# An antibody Fv against DNA-binding protein HB1

Target, DNA-binding protein HB1: MAKNRTELVAEVAEKSGKSQATVNAVLDAVFQAFETSVSKGEKITIPGWLAIERTDRAARTGRNPQTGETIQIPAGHGVKLTAGSKLKAAVATKKKATKATSKKKK

Starting antibody Fv: VH: QITLKESGPTLVKPTQTLTLTCTVSGFSVSDYAVNWIRQPPGKALEWLGVINLNGDQDYNAAFMSRLTITKDNSKNQVVLTMNNMDPVDTATYYCAKFAGKSALGAIAYWGQGTLVTVSS VL: DIQMTQSPSSLSASVGDRVTITCKASQDIRSELAWYQQKPGKAPKLLIYDASSRATGVPDRFSGSGYGTDFTFTISSLQPEDIATYFCQQGYDDERTFGQGTKLEIK

A model of the two together, with the target as the first chain:
Amino acid sequence: MAKNRTELVAEVAEKSGKSQATVNAVLDAVFQAFETSVSKGEKITIPGWLAIERTDRAARTGRNPQTGETIQIPAGHGVKLTAGSKLKAAVATKKKATKATSKKKK
Amino acid sequence: QITLKESGPTLVKPTQTLTLTCTVSGFSVSDYAVNWIRQPPGKALEWLGVINLNGDQDYNAAFMSRLTITKDNSKNQVVLTMNNMDPVDTATYYCAKFAGKSALGAIAYWGQGTLVTVSS
Amino acid sequence: DIQMTQSPSSLSASVGDRVTITCKASQDIRSELAWYQQKPGKAPKLLIYDASSRATGVPDRFSGSGYGTDFTFTISSLQPEDIATYFCQQGYDDERTFGQGTKLEIK
């Protein structure tokens, strides 16, 4: 079951106590900051959660697979998202240590 | 089943500090925000403030100088503290939770309420 | 903050009547409006959220409409158990505010 943006915003509002209008505004600002940074080649790292960065591919030569002729492949860009340790742990198979963890935290 | 229940000191004297505890079950206060709302007799509901999953608070501007909301995640409790009580603060006080997906952002879960009387 | 003004402040109606209550916001709140029923000595009960959506278990005779600043709550056929005070509430701003209430009585 997928969650759309409206459903995510409602859940974040419920967790944070902020209005949906506030959550939407903050979320839009976050995405605009991501867009600006990746366009400049600046990496954003949110420790534990994710990183986002532009990747760069150099110009190179290749071959036309139909003709065998040498072709020029221009330089390009991509965008890479990397999951942080908290997200990786969330999907990992749990061991039997939850009682000790809940006692120590907070 | 989500429930919230307010503690009941029911009488305070003017200038004294009110302390109310909301005990929550059916969700964790470490995951969801809890609101405080009051209703003076025969009057409208007044939203007082909220404490979120991280312990950050927002307050109604009219009350923020006298109001503190804290919580204890291990006990699943939220605490309202209101200083310098006055007879006009006599009201029923509620703790409450925002609704989930089916009631999108409305306040669907209310405690039974506790009457606080401020008189000499 | 956003002021919520209800009209009327009280009304009397007969069983079977259509009852209409209005709520006006001091600024655009889009559809972020809820309606509550409160019986004496009880906590408010959510009836309508997002201006027009009924909460779970709420009878079909209760409905809501509106967008922006002007909102309407309707009971299509008043029942004896509907004696209560009704409130609107905006959830658009972080500081939530309630209407002053409409006291509904049966004649």
């Amino acid at each position: 079951m997928a969650k759309n943006r409206t459903e995510l915003v409602a859940e974040v509002a419920e967790k944070s106590g902020k209005s949906q209008a506030t959550v939407n505004a903050v979320l839009d600002a976050v995405f605009q900051a991501f867009e600006t940074s990746v366009s400049k080649g600046e990496k954003i790292t949110i420790p534990g959660w994710l990183a986002i960065e532009r990747t760069d591919r150099a110009a190179r030569t290749g071959r036309n697979p139909q003709t065998g002729e040498t072709i020029q492949i221009p330089a390009g860009h991509g965008v890479k998202l990397t999951a942080g340790s908290k997200l990786k742990a969330a999907v990992a198979t749990k061991k039997k240590a939850t009682k000790a963890t809940s006692k120590k935290k907070k | 089943q989500i429930t919230l229940k307010e503690s009941g000191p029911t009488l305070v004297k003017p200038t004294q500090t009110l302390t109310l505890t909301c005990t929550v079950s059916g969700f964790s206060v470490s995951d969801y925000a809890v609101n405080w709302i009051r209703q003076p007799p025969g009057k409208a509901l007044e939203w007082l403030g909220v404490i979120n999953l991280n312990g950050d608070q927002d307050y109604n501007a009219a009350f923020m100088s006298r109001l503190t909301i804290t919580k204890d995640n291990s006990k699943n409790q939220v605490v309202l503290t209101m200083n310098n009580m006055d007879p006009v603060d006599t009201a029923t006080y509620y703790c409450a939770k925002f609704a989930g997906k089916s009631a999108l952002g409305a306040i669907a879960y209310w405690g039974q309420g506790t009457l606080v009387t401020v008189s000499s | 903050d956003i002021q919520m003004t209800q009209s009327p402040s009280s009304l009397s109606a007969s069983v079977g009547d259509r009852v209409t209550i209005t709520c006006k916001a001091s600024q655009d709140i889009r559809s972020e409006l809820a309606w509550y029923q409160q019986k004496p000595g009880k906590a408010p009960k959510l009836l309508i959220y997002d201006a027009s959506s009924r909460a779970t278990g709420v009878p079909d005779r209760f409905s809501g409409s509106g967008y922006g600043t002007d909102f309407t709550f309707t009971i299509s056929s008043l029942q004896p158990e509907d004696i209560a005070t009704y409130f609107c509430q905006q959830g658009y701003d972080d500081e939530r505010t309630f209407g002053q209430g409409t006291k509904l009585e049966i004649k």

Residues are numbered sequentially along each chain, with HC and LC marking the binder's heavy and light chains. The site centres on a short target loop, Gly17, Lys18 and Ser19. The helix before it presents Glu7, Ala10 and Ala13 through Ser16, and the helix after it presents Gln20, Ala21 and Thr22. Every structure and outcome here comes from computation, and none is measured.

## CDR-H1 and CDR-H2 beside target Lys15

Q: If we introduce HC Leu53Val, should we expect the starting design to improve?

A: No, expect a steep decline. HC Leu53 rests against target Lys15, and their backbones share a hydrogen bond. With valine, the binder cannot be placed reliably. A shorter side chain that branches next to the backbone may fit this spot poorly.

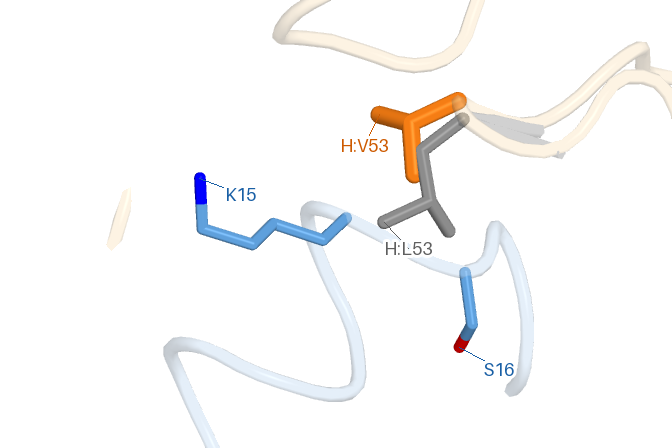
HC Leu53Val beside target Lys15 and Ser16, with the old side chain gray, the new one orange and target residues blue. Dashes in these pictures mark polar contacts in a single prediction; the text goes by what most predictions agree on, which may be fewer bonds.

Q: Is HC Tyr32Phe likely to make the binder stickier toward the target?

A: Yes, it is predicted to be stickier, and it becomes the best design so far. Both rings lie against target Glu14 and Lys15, so the hydroxyl appears dispensable. Elsewhere, LC Glu32 gains a hydrogen bond to target Gln20, while HC Leu104 stops packing against that residue.

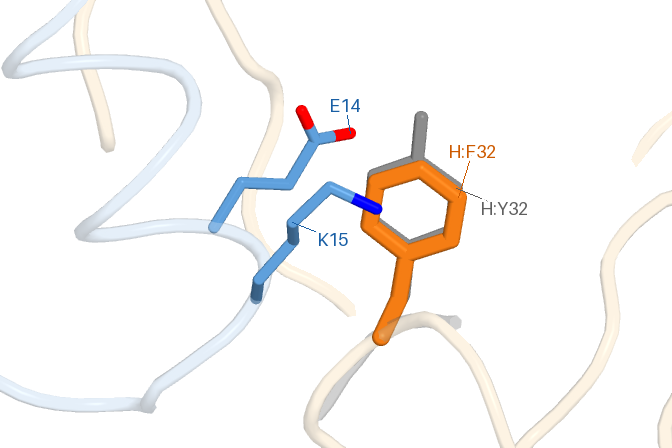
HC Tyr32Phe beside target Glu14 and Lys15.

Q: How does HC Asp31Asn compare with the best design so far in predicted affinity?

A: It matches closely and is not carried forward. HC Asp31 now only grazes target Lys15, whereas asparagine hydrogen-bonds to it through its own backbone. Aspartate makes that same bond in the starting design, so it seems to owe little to the side chain.

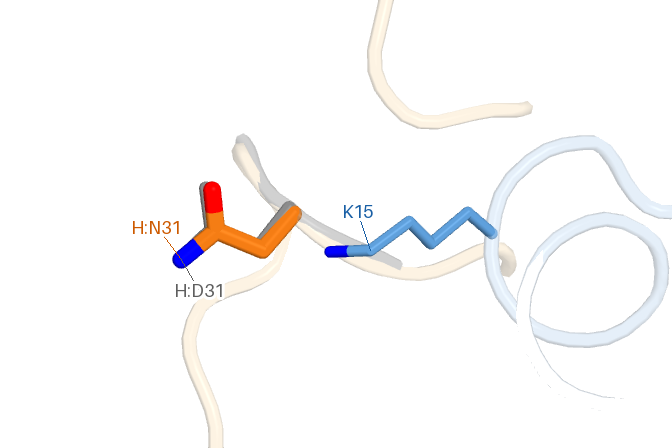
HC Asp31Asn beside target Lys15.

## Around target Ser16 and the neighbouring loop

Q: What is the net effect of HC Phe32Leu/Leu104Gly on modelled binding?

A: A net gain is predicted, and both replacements are carried forward. HC Leu32 keeps the packing against target Glu14 and Lys15 without an aromatic ring. HC Leu104 has a backbone hydrogen bond to target Gln20, which glycine only brushes, and HC Asn52 gains a hydrogen bond to the backbone of target Ser16. Neither replacement can be credited alone.

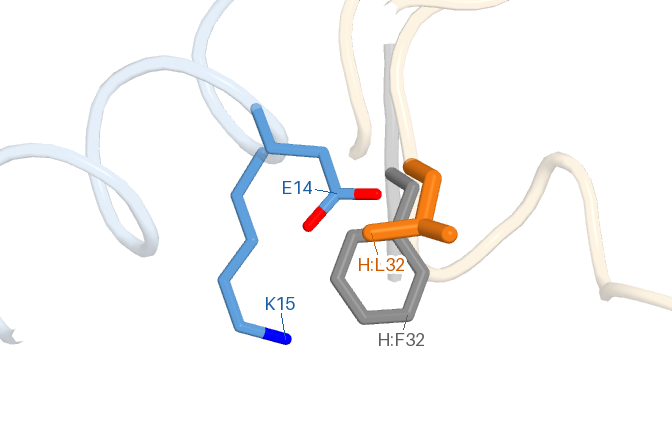
HC Phe32Leu beside target Glu14 and Lys15.

Q: Is HC Asn52Tyr/LC Gly91Gln tolerated without loss of predicted affinity?

A: No, much of it is lost. Tyrosine still leans on target Ser16 but lacks asparagine's hydrogen bond to its backbone. LC position 91 trades a faint contact with target Ser19 for one with Gly17.

The pose shifts. HC Asp31 gains a backbone hydrogen bond to target Lys15, but HC Ala33 and Leu53 lose their backbone pairings with target Glu14 and Lys15, and HC Val50 loses its packing against target Gly17. Added bulk at either position could be displacing the binder.

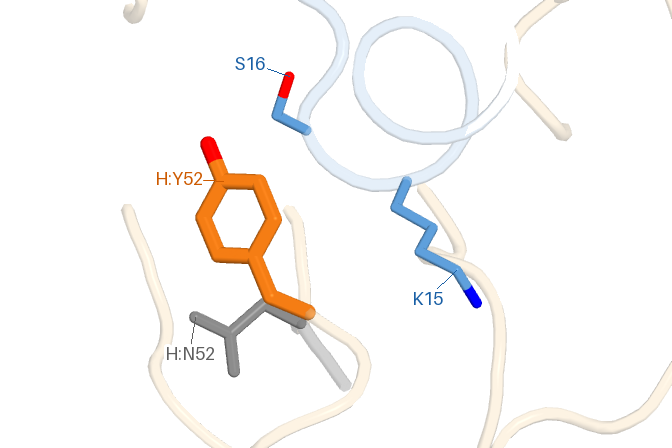
HC Asn52Tyr near target Lys15 and Ser16, with the old binder laid onto the new pose.

Q: In the model, does HC Lys101Asp/LC Gly91Leu tighten or loosen the complex?

A: It loosens the modelled complex greatly. HC Lys101 skims target Ala10 and Glu14, and aspartate skims only Ala10. LC position 91 stays in marginal contact with target Ser19. These contacts do not explain the loss. A negative charge near the target's glutamates, or crowding at LC position 91, might contribute.

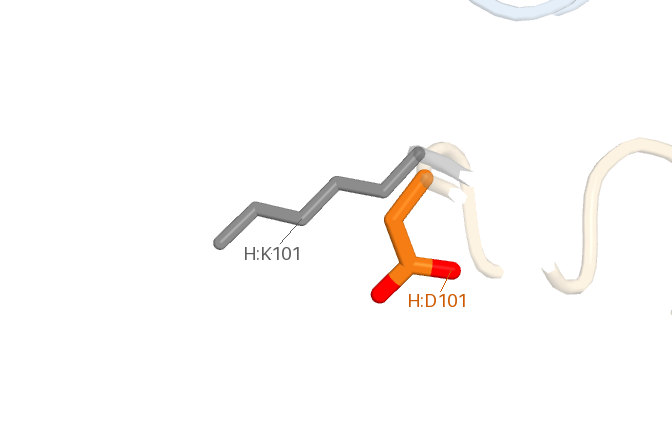
HC Lys101Asp, with no target residue close enough to be drawn.

Q: Should we expect an improvement from HC Leu53Arg/LC Glu32His?

A: No, expect a large decline. Beforehand, HC Leu53 holds target Lys15 through packing and a backbone bond, while LC Glu32 hardly reaches target Gln20. Afterwards, no dependable arrangement emerges. Arginine beside a lysine may be unfavorable, although this trial cannot separate the two replacements.

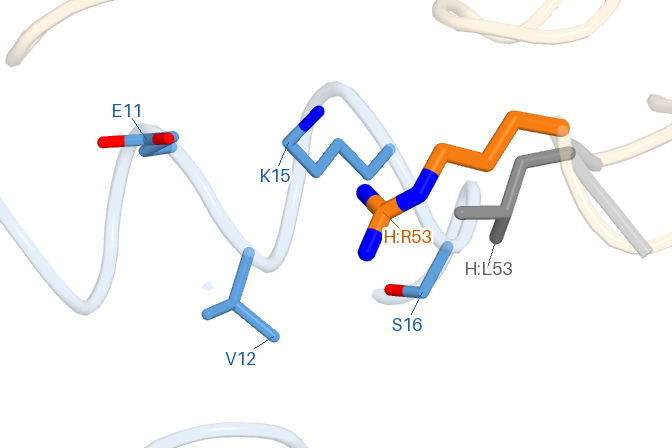
HC Leu53Arg near target Glu11, Val12, Lys15 and Ser16, with the variant laid onto the earlier design's pose.

Q: Is HC Asn52Gln likely to make the binder stickier?

A: No, it is predicted to be far less sticky. HC Asn52 nestles against target Ser16 and hydrogen-bonds to its backbone, but with glutamine the binder's position becomes uncertain. The amide is the same and the side chain is just one methylene longer, which suggests that reach matters here.

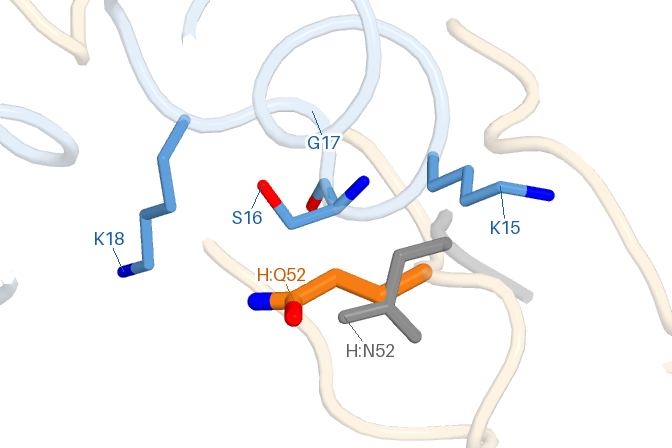
HC Asn52Gln near target Lys15, Ser16, Gly17 and Lys18.

Q: How does the predicted affinity of HC Asn52Lys compare with that of the best design so far?

A: It falls far short. Where asparagine fits against target Ser16, lysine yields no trustworthy complex. Lysine can donate hydrogen bonds, but it is long, flexible and charged, and probably cannot reproduce the geometry of a short, neutral amide.

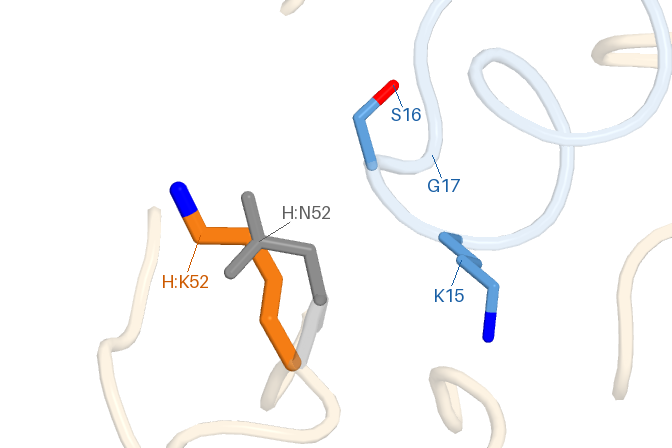
HC Asn52Lys near target Lys15, Ser16 and Gly17.

## The helix ends at target Gln20 and Glu14

Q: What net effect does LC Glu32Met have on computed binding?

A: A net loss is predicted. Glutamate makes only glancing contact with target Gln20 in the best design so far, while methionine packs against it. Closer contact need not help: the glutamine's amide may prefer a good hydrogen-bond acceptor to a largely nonpolar neighbour.

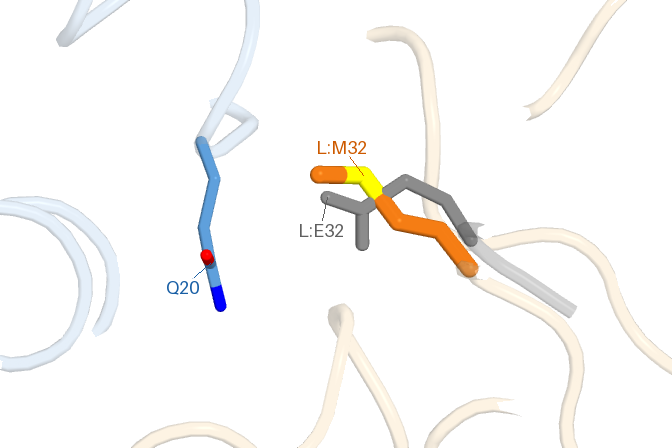
LC Glu32Met beside target Gln20.

Q: Is HC Ala33Arg/Asn52Asp tolerated without loss of predicted affinity?

A: No, the predicted loss is large. HC Ala33 and Asn52 hydrogen-bond to the backbones of target Glu14 and Ser16, respectively, and the variant has no reliable placement. Arginine adds bulk where the backbones meet, while aspartate keeps asparagine's size but loses its side-chain donor and adds charge. Either could be responsible.

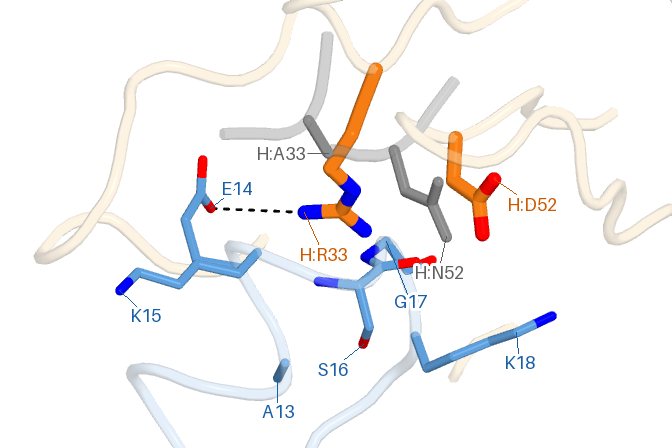
HC Ala33Arg/Asn52Asp beside target Ala13 through Lys18.

Q: Does HC Gly100Arg tighten or loosen the modelled complex?

A: Neither; the prediction is about the same, and glycine stays. Both residues sit at the fringe of target Glu14, and arginine forms no salt bridge despite its opposite charge. HC Ser102 gains a backbone hydrogen bond to target Gln20 without evident benefit.

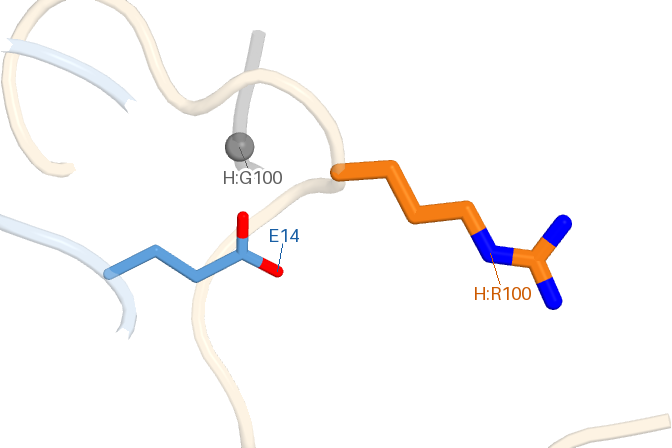
HC Gly100Arg beside target Glu14.

Q: If we introduce HC Asn52Tyr/LC Tyr92Glu, should we expect a better binder?

A: No, expect a much poorer one. HC Asn52 engages target Ser16, while LC Tyr92 covers target Ala21 and bonds through its backbone to target Ser19. With both sides of the loop altered, the model settles on no convincing pose. The loss fits the other trials at HC position 52, but the share due to LC Glu92 is unknown.

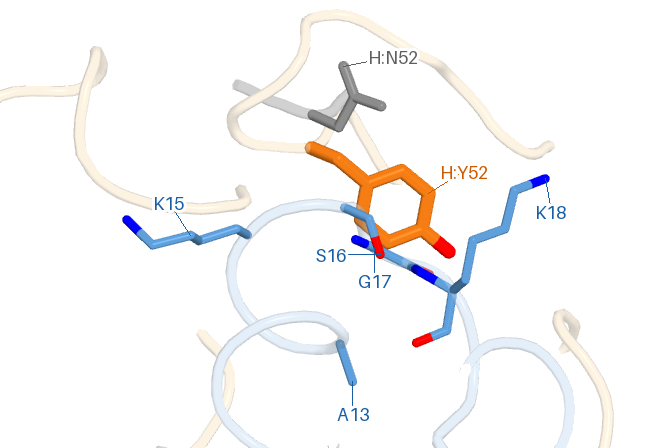
HC Asn52Tyr near target Ala13 and Lys15 through Lys18, with the variant laid onto the earlier design's pose.

## CDR-H3 and CDR-H1 along the helix face

Q: Is HC Ala99Gly likely to make the binder stickier toward the target?

A: Yes, it is predicted to be stickier, and it is carried forward. Alanine and glycine alike scarcely meet target Glu14. The gains lie elsewhere: HC Lys101 settles against target Glu7, and LC Asp50 hydrogen-bonds to target Gln20. Removing the methyl group may let CDR-H3 adjust its fit.

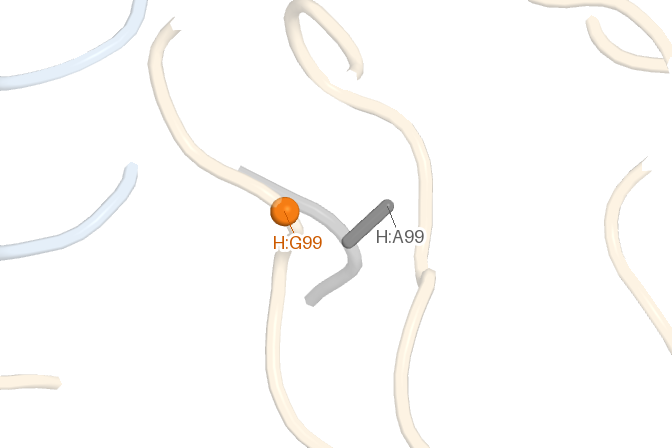
HC Ala99Gly, with no target residue near enough to be shown.

Q: How does HC Leu32Ile compare with the best design so far in predicted affinity?

A: It falls short. Leucine lies against both target Glu14 and Lys15, whereas isoleucine keeps only Glu14. A backbone hydrogen bond from HC Asp31 to target Lys15 and packing of HC Lys97 against target Glu14 do not compensate. Tyrosine, phenylalanine and leucine all branch farther from the backbone, which may help them span both residues.

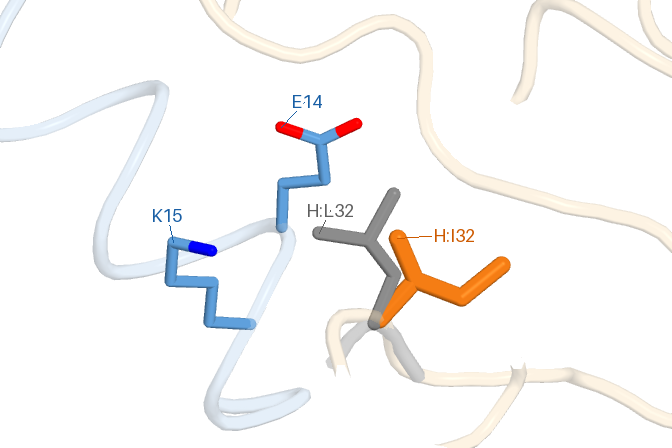
HC Leu32Ile beside target Glu14 and Lys15.

Q: What is the net effect of HC Lys101Arg on modelled binding?

A: Essentially none is predicted, so lysine stays. Arginine keeps the packing against target Glu7 and adds a salt bridge to it, but also presses against the positively charged target Lys3. Attraction and repulsion may roughly cancel.

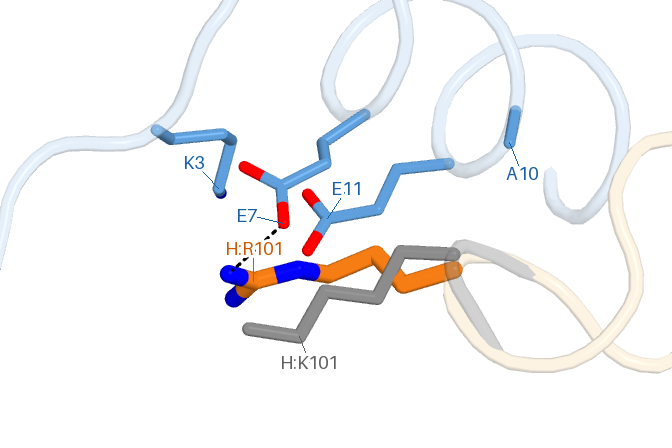
HC Lys101Arg near target Lys3, Glu7, Ala10 and Glu11.

Q: Is HC Gly100Ala/Gly104Glu tolerated without loss of predicted affinity?

A: No, predicted affinity drops. HC position 100 goes from brushing target Ala10 and Glu14 to brushing only Glu14. HC Gly104 lightly touches target Ala10 and Gln20, whereas glutamate lies against target Ala13 and Glu14. HC Asn52 loses its bond to target Ser16, and HC Phe98 and Lys101 lose their packing against target Glu14 and Glu7, respectively. Placing one glutamate beside another is a plausible cause, though neither replacement is tested alone.

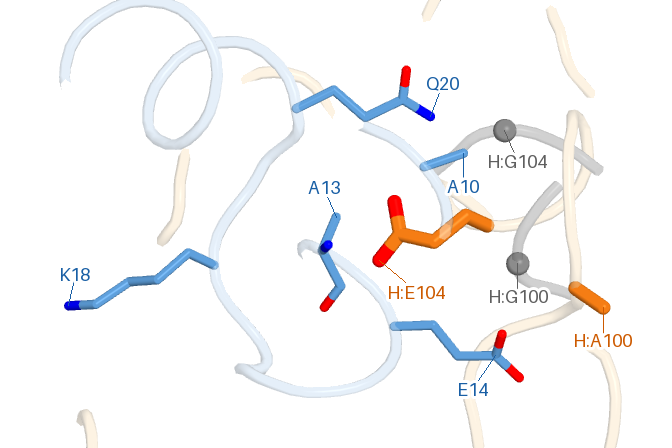
HC Gly100Ala/Gly104Glu near target Ala10, Ala13, Glu14, Lys18 and Gln20.

Q: In the model, does HC Gly105Leu tighten or loosen the complex?

A: It loosens the modelled complex sharply. Glycine just reaches target Gln20, while leucine presses against target Ala13, Ser19 and Gln20. Meanwhile, LC Glu32 and Asp50 both lose their hydrogen bonds to target Gln20. The new bulk seems to come at the expense of more useful polar contacts.

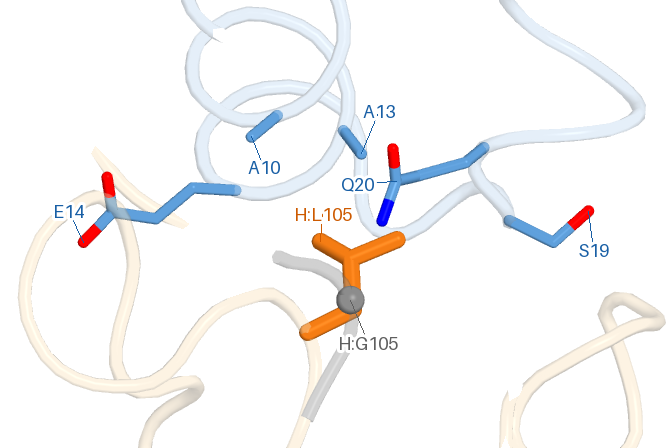
HC Gly105Leu near target Ala10, Ala13, Glu14, Ser19 and Gln20.

## The whole interface

The highest-ranked variant carries HC Tyr32Leu/Ala99Gly/Leu104Gly relative to the start. It is predicted to bind far better than the starting design, with moderate confidence in its modelled interface.

Its sequence: VH: QITLKESGPTLVKPTQTLTLTCTVSGFSVSDLAVNWIRQPPGKALEWLGVINLNGDQDYNAAFMSRLTITKDNSKNQVVLTMNNMDPVDTATYYCAKFGGKSAGGAIAYWGQGTLVTVSS VL: DIQMTQSPSSLSASVGDRVTITCKASQDIRSELAWYQQKPGKAPKLLIYDASSRATGVPDRFSGSGYGTDFTFTISSLQPEDIATYFCQQGYDDERTFGQGTKLEIK

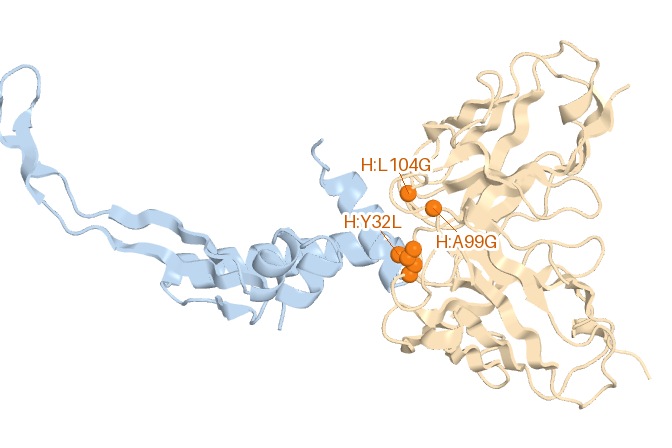
The whole final complex, with the target pale blue, the binder pale orange and the side chains that differ from the start as orange spheres.

The predictions favor a binder that grips the target's backbone where the helix turns into the loop. HC Ala33, Leu53 and Asn52 bond to the backbones of target Glu14, Lys15 and Ser16, and LC Arg96 continues along target Gly17 and Lys18. Among the side chains tried, the preference is for a short, neutral amide at HC position 52 and leucine at HC positions 32 and 53.

Polar partners surround this grip in the model. HC Lys97 forms a salt bridge with target Glu14, as HC Asp58 and LC Asp94 do with target Lys18, although no trial varies them. LC Glu32 and Asp50 accept hydrogen bonds from target Gln20, and either lysine or arginine suits HC position 101 near target Glu7. Aromatic packing comes from HC Phe98, against target Glu14 and Gly17, and LC Tyr92, against target Ala21.

The predictions also favor glycine at HC positions 99 and 105 and, on the evidence of paired replacements only, at HC position 104 and LC position 91. They argue against longer side chains at HC position 52, branching next to the backbone at HC positions 32 and 53, and nonpolar bulk against target Gln20. More tentatively, they discourage new acidic residues in CDR-H3 facing the target's glutamates.